The target, a bacterial DUF1214 domain-containing protein: MNVVPEDNDGNTPYTLTIAEKVPVDGFTSITVYNSKGYLEKNSLDAYSINNVTAQKNQDGTVTIHFGGDPSNSNYLPITPGWNYIVRMYQPKKELLEGSWKFPDSKAVK

The starting antibody Fv: VH: EVQLLESGPGLVKPSQTLSLTCTVSGGSISNSNIEWSWIRQHPGKGLEWIGYIFYIGVTGYNPSLKSRVAMSVDTSKNQFSLTLSSVTAADTAVYYCARMQFGSYAFDIWGQGTLVTVSS VL: DIQMTQSPSSLSASVGDRVTIACRASQSVIFLLNWYQQKPGKAPKLLIYAASNLESGVPSRFSGSGSGTDFTLTISSVRPEDFATYFCQQSLDFPYTFGQGTKVDIK

Structure prediction before any mutation:
């Protein structure tokens, strides 16, 4: 699943909050790309987050921070024209049939 | 430098189980951003992806082989393995192990390959 | 399954020629399309990932372009070491699939 945020100017941070129980038997990964489909080199070597390594909120959800404060948990740097790809490993029927929908990311104002 | 090396018997009789092991050196198999894969190449033909395994044991297999294939990982030995049951001459191929990293989603490191011949 | 079709299946080129190889996917792979070089008796070697990104250590005469279903590998001025078989491969959906290969021979 490829997502191009509406305000992908590289200066508008986004958050994505993922429910504790995504309908997969495997796991979920999220990777950030620049406008040309390239992994933009950064001092953090931060390109991808998956639900095995991600830090969980107290309620069991995971929040990913695209841009903004690099000290935030699960931080991924962004650039002008950025997008992200979500990969889901061993998806269950709810995901394949569309009865469960992957959450939208939200701009931070 | 990460290197991959396939090992296992080069000759397997029909109806038996083919077993191969990939040894990872120069890096750890225990990386949640890496898909560890088996890929095979039949003589004079193209490449066929067999399946992936993550070090935590999550697998995915090519539907064409799913009923006969199993993969496993042994993190203490830095190895992952393939079994293919009920082999026939059609399973004669060079078998490669390879890694795919999240981000590029490309097989950037391959083993040298090992020929497995299925013959009486 | 996403089928990957390369054209041509083989070609002959002289040293210094511009070589172009096409890869077509049966459905969109966005930009998750990779190119590999394989010489006889050797494992494939990654050249291009995500359609257009040159792998480290690969000569700049190799380039990739395209998105969606239609992709191209270009060798701007072919050298003797470039005579090999080239494969495209999609990594968007399982099973991962490869093109049938394009053999580049000396004319």
């Amino acid at each position: 699943m490829n997502v191009v945020p509406e305000d992908n100017d590289g200066n508008t941070p986004y958050t994505l909050t993922i429910a504790e129980k995504v309908p997969v038997d495997g796991f979920t990964s999220i990777t950030v790309y620049n406008s040309k489909g390239y992994l933009e080199k950064n001092s953090l070597d931060a390109y991808s987050i998956n639900n095995v390594t991600a830090q969980k909120n107290q309620d069991g959800t995971v929040t990913i921070h695209f841009g903004g404060d690099p000290s935030n948990s699960n931080y991924l740097p962004i650039t002008p024209g950025w997008n992200y790809i979500v990969r889901m490993y061993q998806p269950k029927k709810e995901l394949l049939e569309g009865s469960w929908k992957f959450p939208d990311s939200k701009a931070v104002k | 430098e990460v290197q991959l090396l396939e090992s296992g018997p080069g000759l397997v009789k029909p109806s038996q189980t083919l077993s191969l092991t990939c040894t990872v050196s120069g890096g750890s198999i225990s990386n949640s951003n890496i898909e560890w894969s088996w890929i095979r190449q039949h003589p004079g033909k193209g490449l066929e992806w067999i399946g992936y395994i993550f070090y935590i044991g999550v697998t995915g297999y090519n539907p064409s082989l799913k009923s006969r294939v199993a993969m496993s990982v042994d993190t203490s030995k830095n190895q992952f393995s393939l079994t293919l049951s009920s082999v026939t001459a059609a399973d004669t191929a060079v078998y490669y192990c390879a890694r795919m990293q999240f981000g590029s989603y490309a097989f950037d490191i391959w083993g040298q390959g090992t020929l497995v011949t299925v013959s009486s | 399954d996403i089928q990957m079709t390369q054209s041509p299946s083989s070609l002959s080129a002289s040293v210094g020629d511009r070589v172009t190889i096409a890869c077509r996917a049966s459905q969109s792979v966005i930009f998750l399309l990779n190119w590999y070089q394989q010489k006889p008796g050797k494992a494939p070697k990654l050249l291009i990932y995500a359609a257009s990104n040159l792998e480290s250590g690969v000569p700049s005469r190799f380039s990739g372009s395209g998105s969606g279903t239609d992709f191209t590998l270009t060798i701007s001025s072919v050298r003797p070491e470039d005579f090999a078989t080239y494969f495209c491969q999609q990594s968007l959906d399982f099973p991962y699939t490869f093109g049938q290969g394009t053999k580049v021979d000396i004319k």

The site combined strand residues, including F27, S29, I85, R87 and Y89, with loop residues such as G37, Y38 and Q90. At the start, VH covered F27, S29, Y89 and Q90, VL lay against N2, G37, Y38 and I85, and both chains touched R87. Numbering is sequential along each chain, and residues without a VH or VL label belong to the target. All structures and binding changes here came from a computer model, not from lab measurements.

## Step 1: VH F102E + VL I30V

This pair raised predicted affinity and became the parent sequence. In CDR-H3, VH F102 had packed against F27, S29 and Y89, whereas the glutamate hydrogen-bonded to S29 and rested on S48. A carboxylate plausibly suited these serine hydroxyls. In CDR-L1, VL V30 touched N2 just as the isoleucine had. The VH S32 backbone lost its hydrogen bond to N50. Since the changes came together, neither could be credited alone.

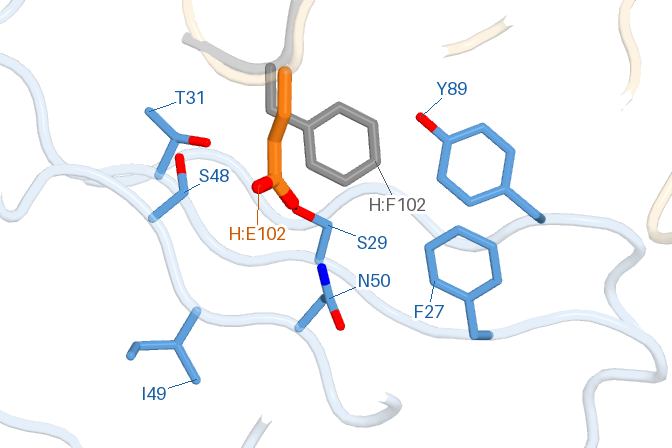
VH F102E near S29, S48 and Y89, with the old side chain gray, the new one orange and target residues blue. Only one of the repeated predictions is pictured each time, with dashes for its possible hydrogen bonds; the text follows the consensus of the predictions, so the two can differ.

## Step 2: VL Y49N

Predicted affinity was higher with this framework change, which was carried forward. Neither tyrosine nor asparagine made a lasting contact with the target, and VH Y105 lost its hydrogen bond to T31. The contacts did not explain the gain.

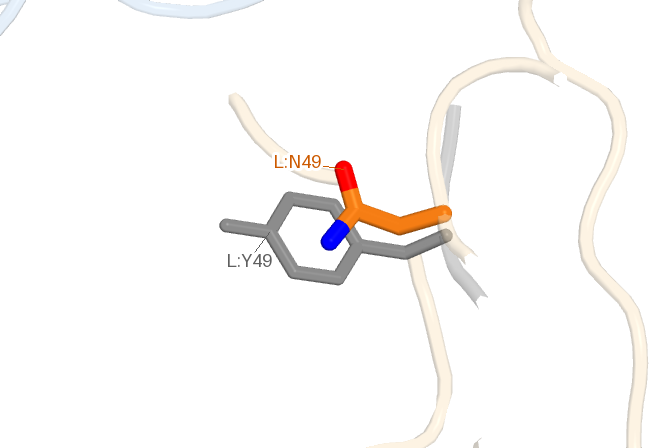
VL Y49N, with no target residue close enough to draw.

## Step 3: VL L92Y

Predicted affinity was essentially unchanged, so the parent sequence stayed. The CDR-L3 leucine had only grazed R87, while the tyrosine hydrogen-bonded to the backbone of N2. A bond near the target's N-terminus may be worth little, since water competes well for exposed polar groups.

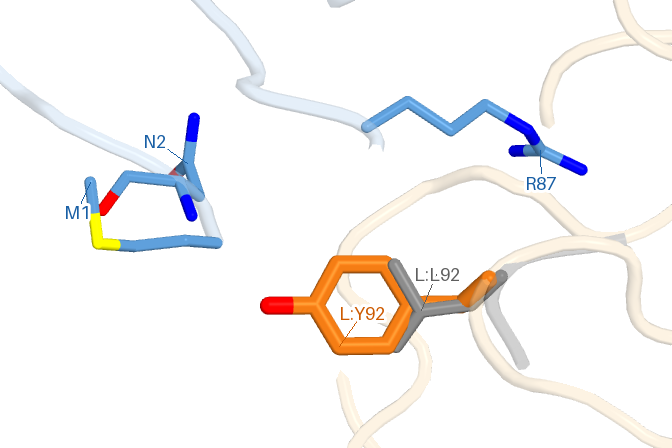
VL L92Y beside M1, N2 and R87.

## Step 4: VH E102D

Aspartate gave lower predicted affinity and was dropped. In the parent sequence, VH E102 now hydrogen-bonded to both S29 and N50 while packing against S48. VH D102 kept only the bond to S29. It carries the same charge but is one methylene shorter, which suggested that reach mattered here.

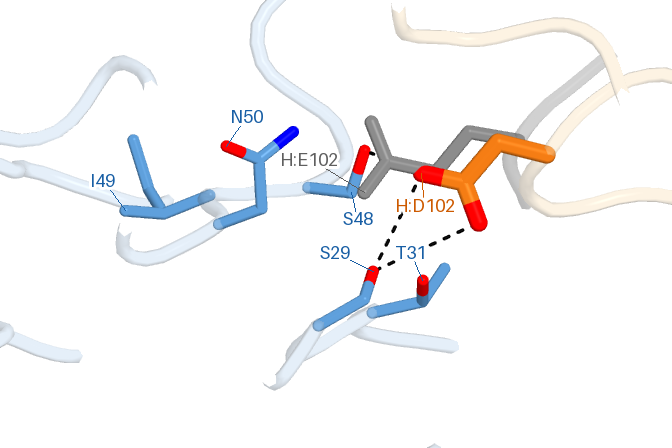
VH E102D near S29, S48 and N50.

## Step 5: VH Y52K

Predicted affinity fell sharply, and the change was discarded. The CDR-H2 tyrosine had packed against Y89. With lysine, the complex could not be placed reliably, so there were no new contacts to interpret. A flexible, charged side chain was probably a poor substitute for a flat ring against this aromatic residue.

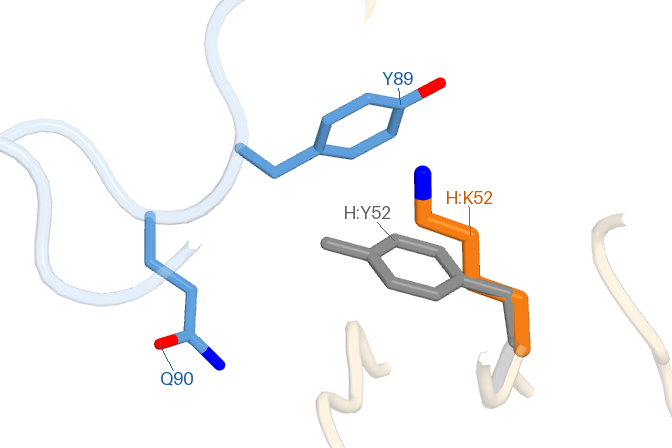
VH Y52K laid onto the parent sequence's pose, near Y89 and Q90.

## Step 6: VH Y105A + VL S91T

Together these lowered predicted affinity, and neither was kept. VH Y105 in CDR-H3 had packed against R87, which alanine hardly reached. VL S91 in CDR-L3 had hydrogen-bonded to R87 through its backbone, but threonine held no stable contact.

VH E35 also lost its salt bridge with R87 and its packing on Y89, while VH E102 left S48 and gained a hydrogen bond to Y89. Disruption around the arginine was the likely cost, though it could not be divided between the changes.

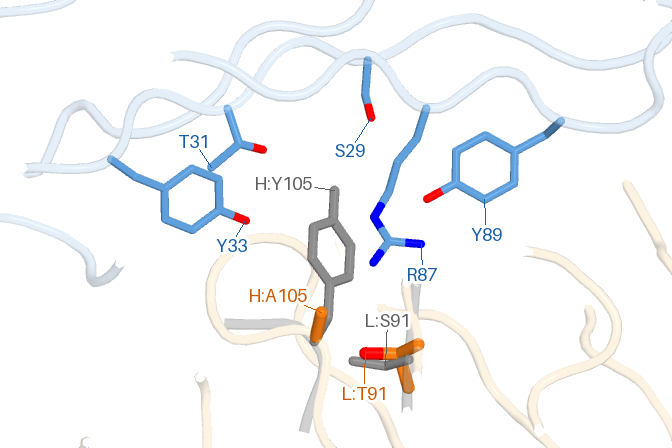
VH Y105A + VL S91T near S29, R87 and Y89.

## Step 7: VL F31V

The valine variant had far lower predicted affinity and was set aside. In CDR-L1, VL F31 had spread across Y33, G37, N83 and I85, whereas valine touched only G37. A short, branched side chain apparently could not cover the surface that the ring had.

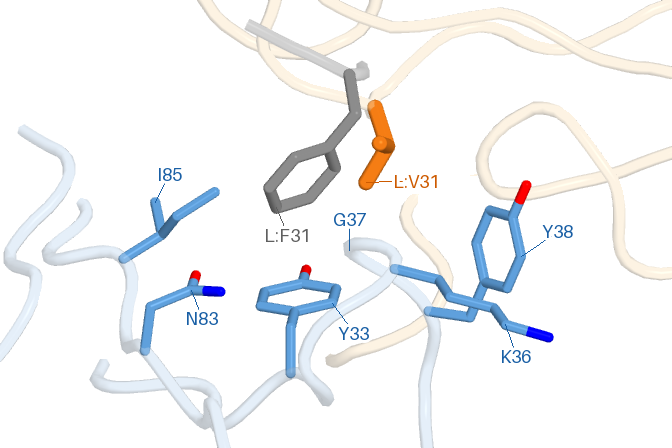
VL F31V near Y33, G37, N83 and I85.

## Step 8: VL Y96F

This change brought a large drop in predicted affinity and was rejected. The CDR-L3 tyrosine had hydrogen-bonded to R87. Phenylalanine, which lacks the hydroxyl, merely brushed Y89, and the antibody shifted on the target. VH E35 lost its salt bridge with R87 along with its hydrogen bond and packing on Y89.

New contacts from VH S32 to T53 and from VH Y52 to F27 did not compensate. The hydroxyl seemed to help hold the whole arrangement around R87 in place.

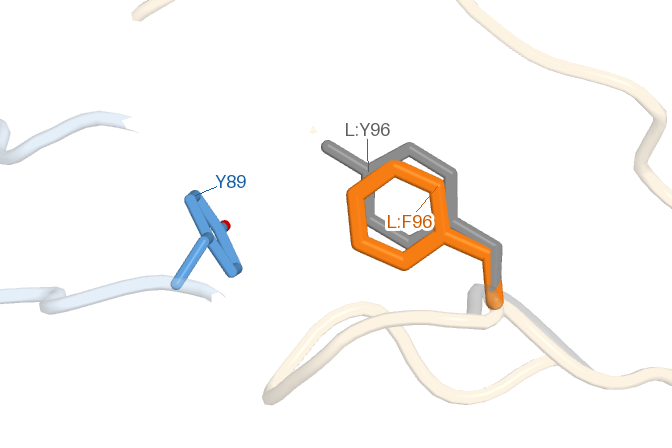
VL Y96F near Y89, with the old binder laid onto the new pose.

## Step 9: VL F31L

Predicted affinity was lower with leucine, so the phenylalanine stayed. Like valine, leucine retained G37 but lost Y33, N83 and I85. The penalty was smaller than for valine, perhaps because of the extra bulk, although the contacts did not distinguish them. Hydrophobicity alone did not appear to be enough.

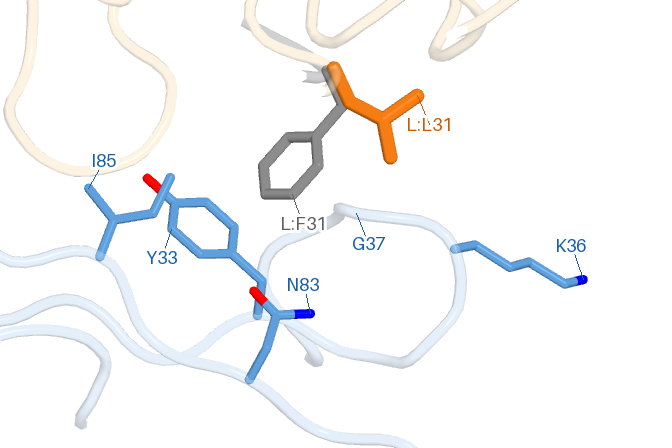
VL F31L near Y33, G37, N83 and I85.

## Step 10: VH F54I + VL Y96T

The combination left predicted affinity much lower and was not adopted. VH F54 in CDR-H2 had packed against F27 and Y89, but isoleucine reached only F27. VL T96 lost the tyrosine's bond to R87 and found no lasting replacement, despite having a hydroxyl. It was presumably too short.

Elsewhere, VH V58 came off G26 and F27, and VH E102 lost its bond to S29, while new VH contacts formed at N50 and V52. Since replacing VL Y96 alone had already been costly, the share due to VH F54I remained unknown.

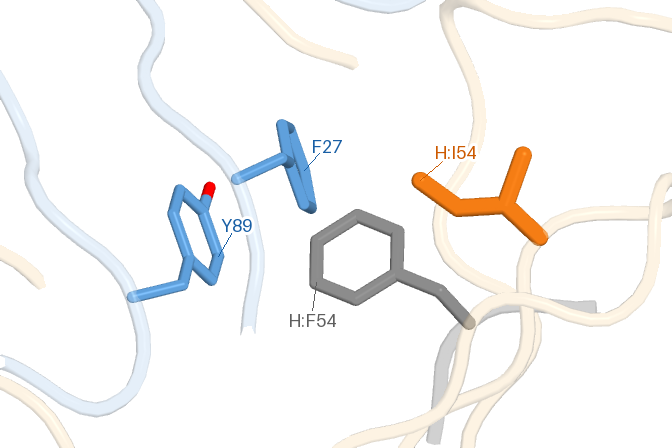
The VH F54I change near F27 and Y89.

## Step 11: VL V30Q

Glutamine reduced predicted affinity, and valine was retained. Both packed against N2, so the contacts offered no clear explanation. The longer, polar side chain may have paid a price in flexibility without finding a hydrogen-bond partner.

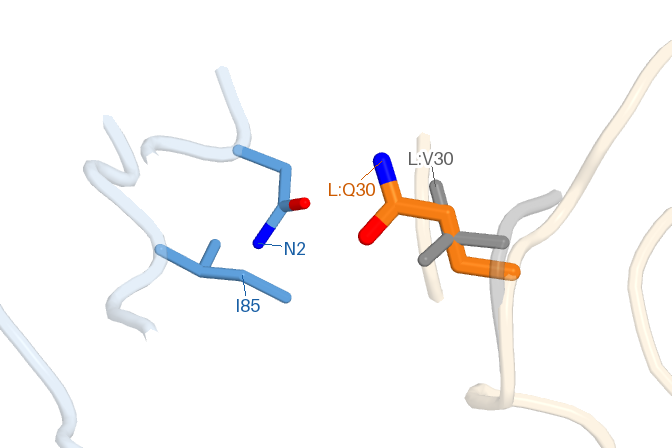
VL V30Q near N2 and I85.

## Step 12: VH G103W

Predicted affinity dropped steeply, and the parent sequence stood. The CDR-H3 glycine had hydrogen-bonded to Y33 through its backbone. Tryptophan packed against L39 instead, VH E102 lost its packing on S48, and the VL L92 backbone gained a bond to R87. Glycine probably allowed a close approach or a loop shape that the bulky indole could not.

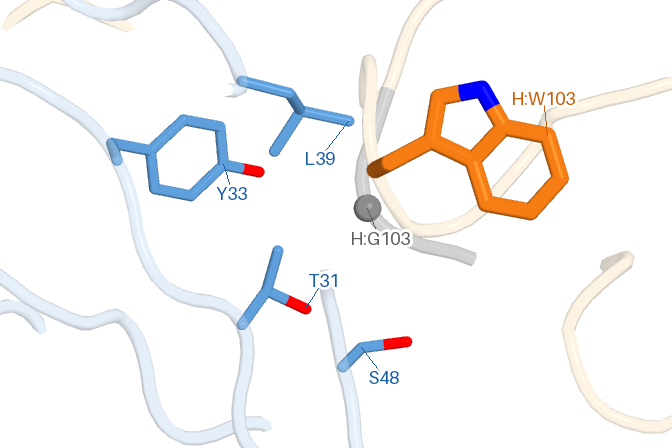
VH G103W near Y33, L39 and S48.

## Step 13: VL L32Q

Here predicted affinity was higher, and the variant became the parent sequence. The CDR-L1 glutamine packed against I85, as leucine had. Its neighbor VL F31 gained K36 and gave up Y33 and I85, so those particular ring contacts were apparently dispensable. An amide may have been more comfortable near R87, but no new hydrogen bond appeared, and the cause of the gain was uncertain.

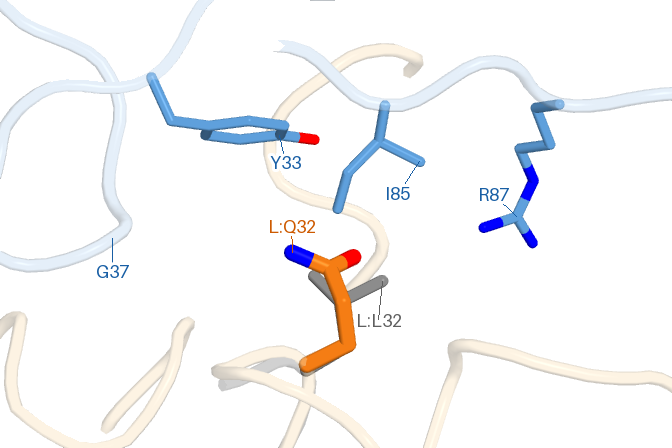
VL L32Q near Y33, I85 and R87.

## Step 14: VH T59S

Predicted affinity held about level, and threonine was left in place. Both residues hydrogen-bonded to Q90 through the CDR-H2 backbone, which likely explains why removing a side-chain methyl mattered so little.

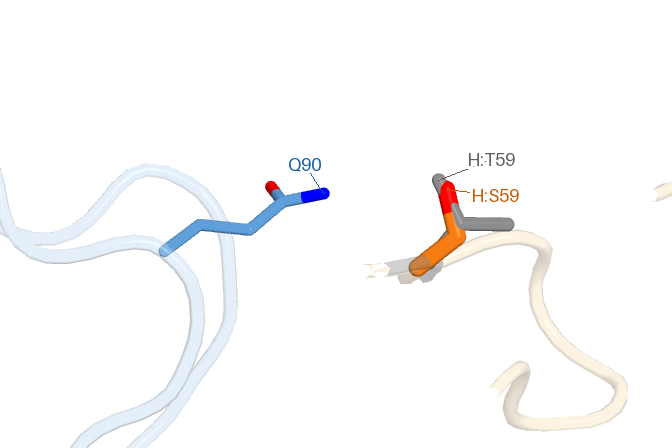
VH T59S beside Q90.

## Step 15: VH M100A + VL L92Y

The pair made no real difference to predicted affinity and was not carried forward. VH M100 in CDR-H3 had only skimmed R87, and alanine lost even that. VL Y92 again bonded to the N2 backbone, and it packed against N2 and I85, where leucine had only grazed I85 and R87.

VH E102 exchanged its bond to S29 and packing on S48 for a bond to S48. VL S52 gained a bond to Y38, and VH E35 lost its packing on Y89. These gains and losses may have canceled out.

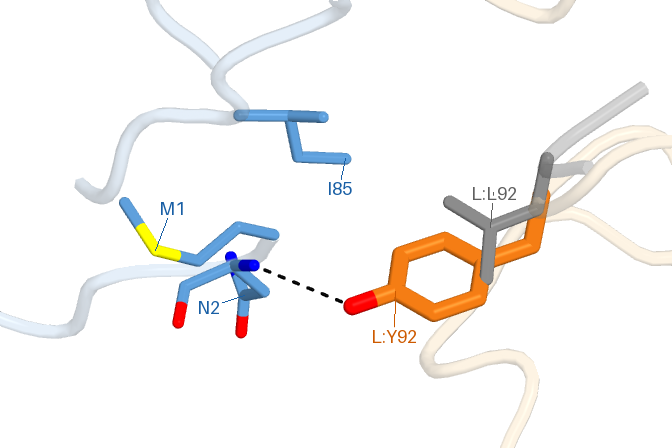
The VL L92Y change near M1, N2 and I85.

## The resulting design

The best design came from step 13 and carried VH F102E + VL I30V + VL L32Q + VL Y49N. Its predicted affinity was much higher than at the start, and its interface was modeled with confidence.

Its sequence: VH: EVQLLESGPGLVKPSQTLSLTCTVSGGSISNSNIEWSWIRQHPGKGLEWIGYIFYIGVTGYNPSLKSRVAMSVDTSKNQFSLTLSSVTAADTAVYYCARMQEGSYAFDIWGQGTLVTVSS VL: DIQMTQSPSSLSASVGDRVTIACRASQSVVFQLNWYQQKPGKAPKLLINAASNLESGVPSRFSGSGSGTDFTLTISSVRPEDFATYFCQQSLDFPYTFGQGTKVDIK

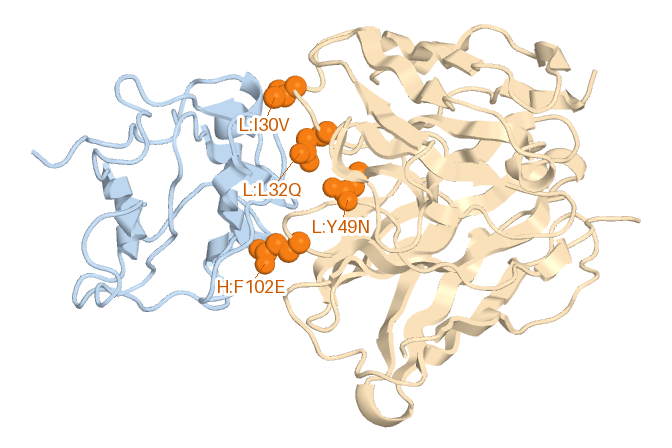
The whole final complex, with the target pale blue, the binder pale orange and side chains that differ from the start as orange spheres.

## What this target wants

The predictions favored an interface centered on R87 and Y89. The arginine was held by an acid at VH 35, the backbone of VL S91 and tyrosines at VH 105 and VL 96, with the clearest evidence for the VL Y96 hydroxyl. Y89 was covered by rings at VH 52, VH 54 and VL 94, of which only VH Y52 was tested alone.

Around this core, the predictions favored glutamate over aspartate at VH 102 to span S29, S48 and N50, glycine at VH 103 beside Y33, and phenylalanine at VL 31 against the G37 loop. They also preferred valine to glutamine at VL 30, glutamine to leucine at VL 32 and asparagine to tyrosine at VL 49, for less clear reasons. VH 59 and VL 92 tolerated the alternatives tried.

The changes predicted to be worth avoiding were those that loosened the hold on R87, put lysine at VH 52, shortened VH 102, replaced the VL 31 ring with a smaller aliphatic side chain or added bulk at VH 103.